A tryptophan on a β-strand, followed directly by a proline, marks the binding site on the target, a Single Cache domain-containing protein. Beside it lie lysine-rich loops and a short helix. The binder is a 90-residue helical minibinder. All structures and binding changes described here are computational predictions, not experimental observations.

Target sequence: MRSFIKFLTLALFSIFVSQSVMAADHGTAQEAEAMVKKAIAYIKAKGADAAYPEFNNPKGSFSDRDLYIFVLDLSGKTLAHGANPKLLGKNISTLKDVDNKAFIEEMLAAAKSKGKGWIDYKWPNPTTKAIELKSTYFEKSDDVVVGCGIYK

Starting binder sequence: EEEEREERRERRMLALFFLYQALMAMKEAIEEEIEAGNYSALEPFREIYRYAVRYLERMEEEDDEEDSFITLFYELAREELEDIRELLSQ

This is the structural model for those sequences.
């Protein structure tokens, strides 16, 4: 039973991933940083009520290959998430990666103290279907942290 | 042993993450069939739904409540399954 569900899950996911892989490449560090700055500018220009739904849209202006935007408040509550809509409203501050790195807490602390930076952690890669090293650029803007990650 | 426990934990993390991803894709497919008026096309999804529910129930029975990733993605998968249940009830 678990093997059948795993096989079926992988089959459905392979169809979805095949469409993404045909996009030719994956996001770069420069593109992730640019995406965060674009997102911050959009929030300032349009306000959160217009911006966050656009960030949440997998077919929107802030979804590009494997790049997406997420937004957390300073407590770790998810305000927007381009890949995982069910995260909205959930506090993920205690989330740890496979190596037990509390990368959300580390990112929030760095955002509060330094305003911006990069955080490395391990995360499932939808393309390879394995846990891989991910690097996320984050930047604090007003009372939120905006992030966009890449697989290294 | 500790290495085997870590490998099992990693497999559970991947399983839940991709179960959630697959359920999101399945929900979208169901919504497209409903919008097109193709209600007879929903029956295969009901079978998949039943298997996914059973799979998630067995994951809950595996006592690993201290892992924040597993807890979170179990919750996301459960919520996605509830959305699918509601769609399939139409």

Each mutant is built on and compared with the baseline, the best design up to that point. Its edits are carried forward only if it improves on that baseline. Edited positions always belong to the binder.

## Mutant 1

For the variant with F to N at position 69 and L to N at position 76, the predicted strength of binding shrinks. Binder F69 packs against target L95, W123 and P124, whereas N69 leaves the latter two and hydrogen-bonds to the K96 backbone. N76 gives up target L87 and K90 and bonds to N84. The new hydrogen bonds apparently do not repay the lost hydrophobic packing.

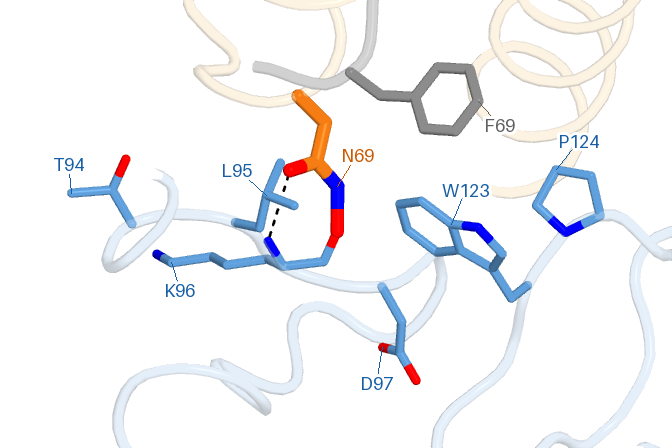
F to N at position 69 near target L95, K96, W123 and P124, with the old side chain gray, the new one orange and target residues blue. The close-ups each come from a single predicted structure, whose polar contacts are dashed; the text follows the consensus of the predictions, so the two can differ.

## Mutant 2

If R to K at position 9, E to F at position 10 and D to E at position 83 are made together, predicted binding goes down. Binder R9 packs on target V98 and hydrogen-bonds to N100 and the backbone of D97 and V98. K9 keeps only the N100 bond. F10 and E83 retain their predecessors' partners, so losing arginine's branched hydrogen-bonding group is a plausible cause.

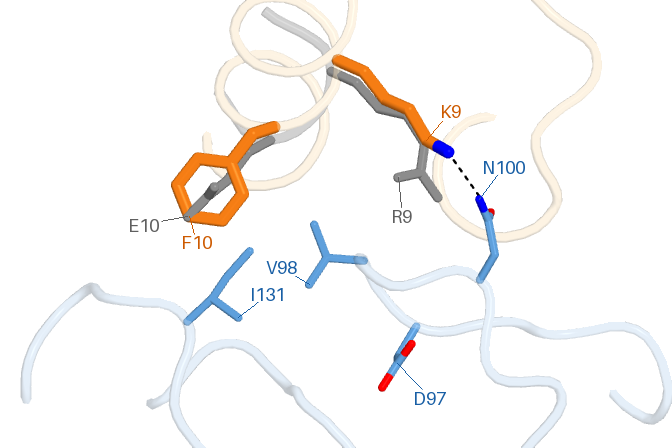
R to K at position 9 and E to F at position 10, near target D97, V98, N100 and I131.

## Mutant 3

What F to Y at position 69 and F to W at position 73 produce is weaker predicted binding. Both new rings still meet target W123, and W73 also reaches N84. However, Y69 loses target P124, and binder R9 loses its bond to N100. This patch may fit phenylalanine better than larger, more polar rings.

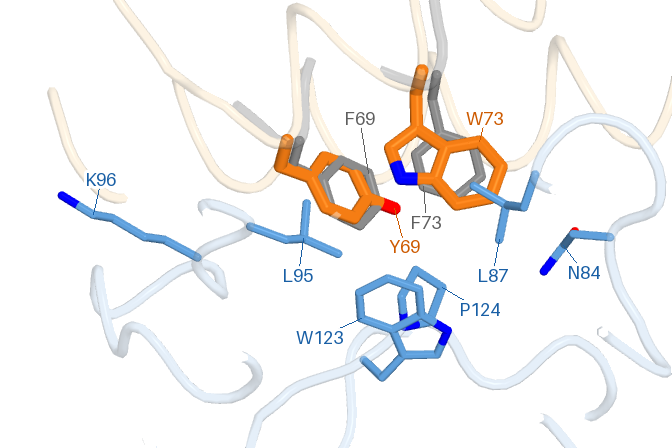
F to Y at position 69 and F to W at position 73, near target N84, L95, W123 and P124.

## Mutant 4

With I to V at position 48 and E to L at position 79, the modelled target is engaged worse than by the baseline. The shorter V48 loses contact with target L8. L79 still lies against target K86 but, being uncharged, cannot keep the salt bridge to K90. Either loss could explain the decline.

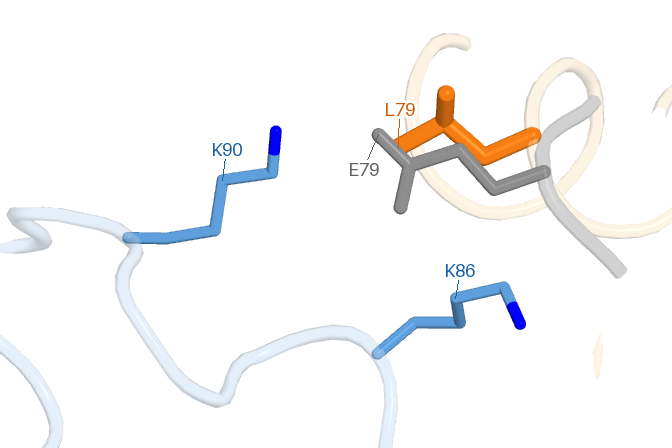
E to L at position 79, near target K86 and K90.

## Mutant 5

Carrying E to Y at position 6, E to K at position 10 and E to R at position 28, the binder is predicted to be stronger than the baseline. Binder E6 has no stable contact, whereas Y6 packs on target V98 and hydrogen-bonds to D99. K10 keeps the contacts with target V98 and I131, and position 28 stays off the interface. The added packing may help, as may less negative charge near target D97 and D99, but no edit is isolated. This mutant becomes the baseline.

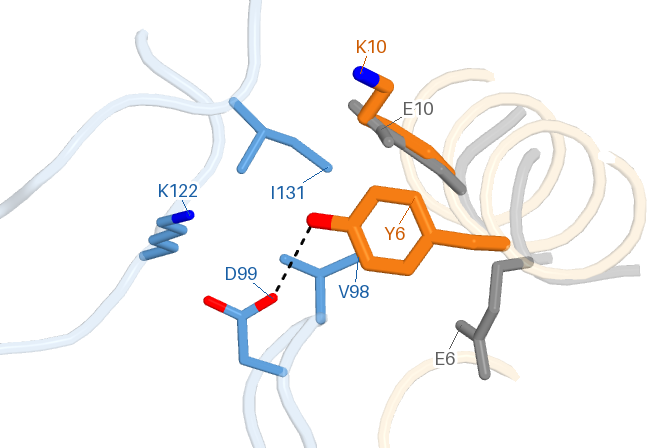
E to Y at position 6 and E to K at position 10, near target V98, D99, K122 and I131.

## Mutant 6

The variant with M to Q at position 13 and I to S at position 70 gains predicted affinity. Q13 keeps methionine's contact with target V98 but not with I131, and binder R9 loses its bond to the D97 backbone. Neither residue at position 70 steadily touches the target. The contacts do not explain the gain. Both edits join the baseline.

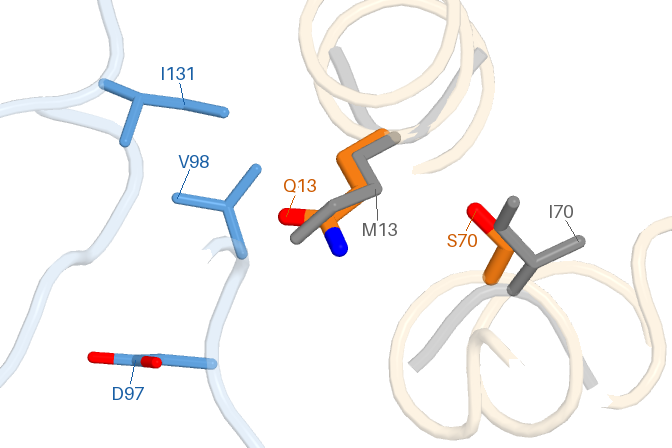
M to Q at position 13 and I to S at position 70, with target D97, V98 and I131.

## Mutant 7

For the variant with M to L at position 59 and E to S at position 80, the computed strength of binding persists at about the same level. Position 59 is off the interface. S80 only grazes target K86, losing the salt bridge made by E80. That bridge seems dispensable, perhaps because binder D83 also pairs with K86. The baseline stands.

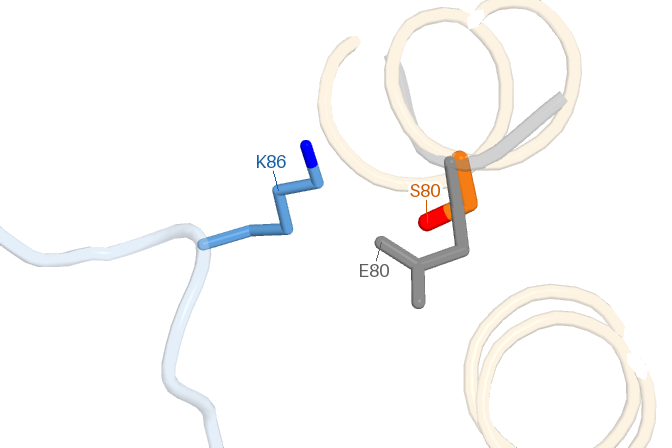
E to S at position 80 near target K86, with the old binder overlaid on the new pose.

## Mutant 8

If the binder takes L to T at position 14, M to I at position 24 and E to S at position 80, predicted binding goes down. Binder L14 packs on target P124, A130 and I131, but the smaller, polar T14 only brushes K129 and I131. I24 still meets target P85, and S80 is tolerated in mutant 7, so position 14 is the likeliest cause.

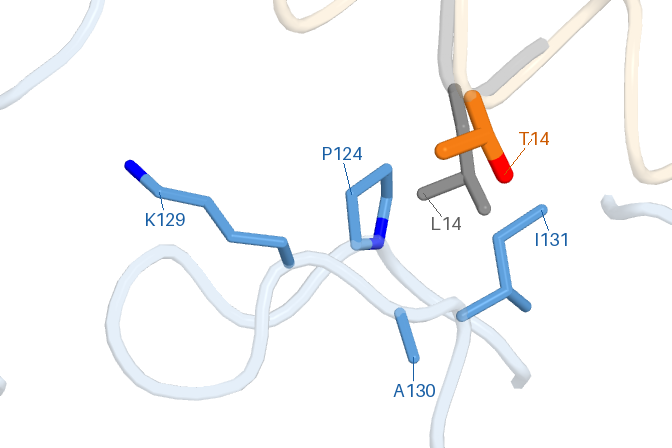
L to T at position 14, near target P124, K129, A130 and I131.

## Mutant 9

D to T at position 64 and S to P at position 68 produce essentially unaltered predicted binding. Position 64 lies in a loop with no stable target contact. P68 packs on target K96 in place of serine's hydrogen bond to its backbone, and binder Y6 loses its bond to D99. Neither bond appears essential. The baseline is retained.

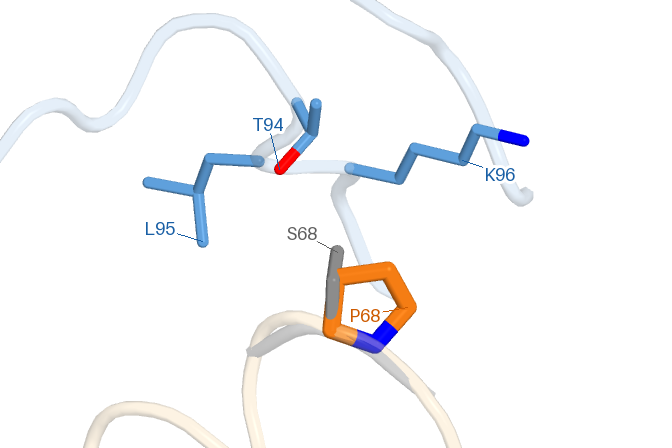
S to P at position 68 near target T94, L95 and K96, with the old binder overlaid on the new pose.

## Mutant 10

With Y to W at position 20 and L to Q at position 72, the modelled target is engaged far worse than by the baseline. Binder Y20 packs on target N84 and K86 and bonds to the K86 backbone, while W20 touches only L87. Q72 keeps target L95 but trades L87 for packing and a backbone bond at K96. The binder shifts position, and its Y6 loses target V98 and D99. Added bulk at position 20, polarity at position 72, or both probably unseat it.

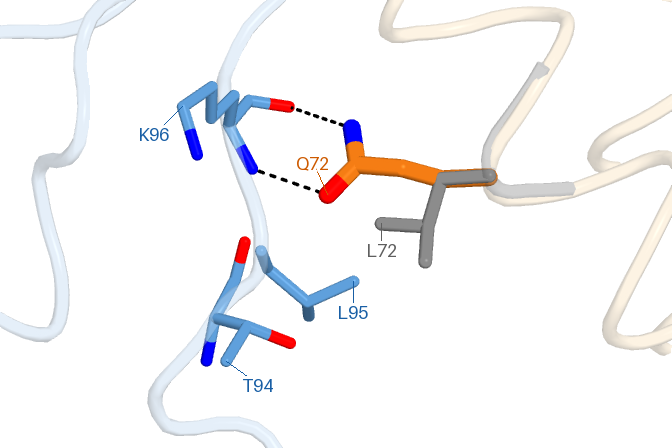
L to Q at position 72 near target T94, L95 and K96, with the old binder overlaid on the new pose.

## Mutant 11

Carrying K to E at position 27, S to P at position 68 and E to S at position 80, the binder is predicted to be much like the baseline in strength. E27 replaces a like-charge encounter with target K86 by a salt bridge, while S80 gives up a bridge to the same lysine. P68 again rests on target K96. The charge effects may cancel or may each be small. None of these edits is kept.

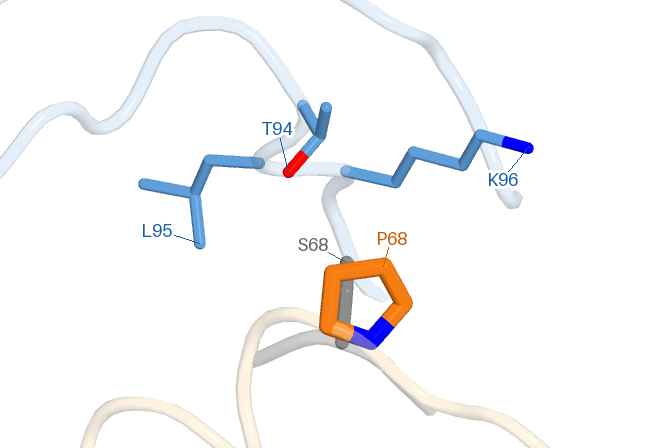
S to P at position 68, near target T94, L95 and K96.

## Mutant 12

The variant with F to P at position 73 and L to I at position 76 loses a great deal of predicted affinity. P73 abandons target W123, and I76 keeps K86 and K90 but loses L87. Binder Q21 also loses its bond to target N84. Besides removing an aromatic contact, proline may distort the third helix, since it lacks a backbone NH.

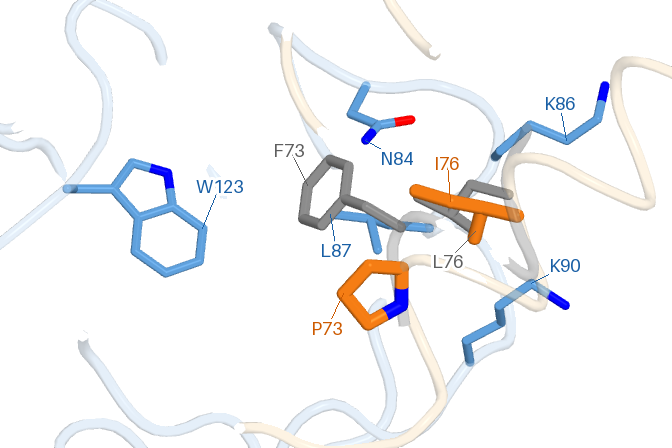
F to P at position 73 and L to I at position 76, near target N84, K86, L87, K90 and W123.

## Mutant 13

For the variant with F to L at position 18 and E to P at position 43, the predicted strength of binding holds about steady. L18 keeps target K129 but loses P126, and binder L14 moves from P124 to K129. Position 43 is off the interface. An aromatic ring seems unnecessary at position 18, and the baseline is unchanged.

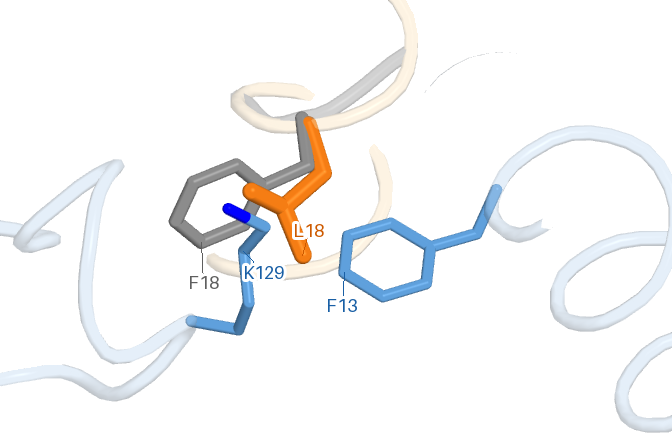
F to L at position 18 near target F13 and K129, with the old binder overlaid on the new pose.

## Mutant 14

If L to T at position 14, L to V at position 19 and S to P at position 68 are combined, predicted binding goes down. T14 again loses leucine's packing on target P124, A130 and I131. Position 19 makes no stable contact. P68 only skims the target here, but is tolerated in mutants 9 and 11. The shared edit with mutant 8 again points to position 14.

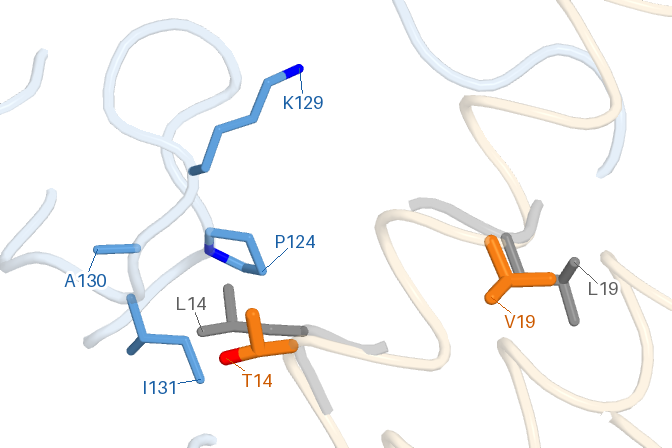
L to T at position 14 and L to V at position 19, with target P124, K129, A130 and I131.

## Mutant 15

What K to R at position 10 and F to L at position 73 produce is weaker computed binding. R10 packs on target I131 just as K10 does, whereas L73 no longer holds W123. Leucine suits a helix, so the result suggests that the phenylalanine ring itself matters.

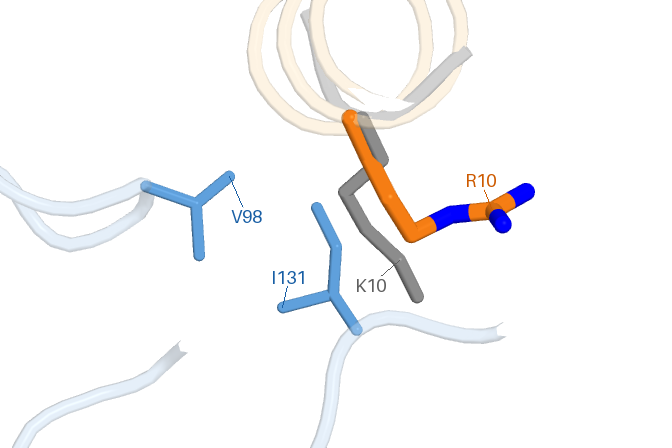
K to R at position 10 near target V98 and I131, with the old binder overlaid on the new pose.

## Mutant 16

With R to Y at position 9, S to D at position 68 and E to K at position 79, the modelled target is engaged far worse than by the baseline. Y9 packs on target V98 but loses arginine's hydrogen bonds to V98 and N100. D68 touches target L95 instead of bonding to the K96 backbone. K79 replaces the salt bridge to target K90 with a like-charge pairing. The changes at positions 9 and 79 echo mutants 2 and 4, and both may contribute.

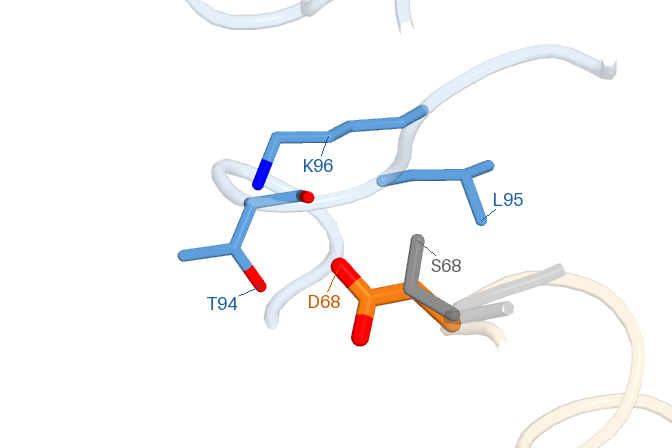
S to D at position 68, near target T94, L95 and K96.

## The final design

The best design is mutant 6, which combines Y6, K10, Q13, R28 and S70. It is predicted to bind better than the start, and its interface is modelled with confidence.

Final binder sequence: EEEERYERRKRRQLALFFLYQALMAMKRAIEEEIEAGNYSALEPFREIYRYAVRYLERMEEEDDEEDSFSTLFYELAREELEDIRELLSQ

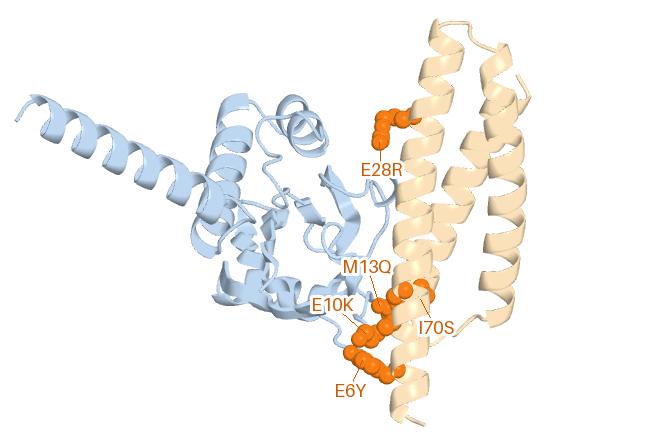
The final complex, with the target pale blue, the binder pale orange and side chains that differ from the start as orange spheres.

## What the target wants

The predictions favor a hydrophobic center on the binder's first and third helices, although every mutant combines edits and single assignments remain inferences. Binder F69 and F73, alongside the untested F17, cover target W123. L14 meets the target's P124, A130 and I131, while L72 and L76 cover its L87.

Around this center, the favored binder residues are R9 for hydrogen bonds to the target's V98–N100 loop, Y6 against V98, Y20 against N84 and K86, and an acidic side chain at position 79 facing K90. Positions 18, 27, 68 and 80 tolerate the substitutions seen in mutants 7, 9, 11 and 13.

The predictions argue against polar side chains at positions 14, 69, 72 and 76, against enlarging the rings at positions 20, 69 and 73, and against proline or leucine at position 73. They also disfavor replacing R9 or placing a positive charge opposite target K90.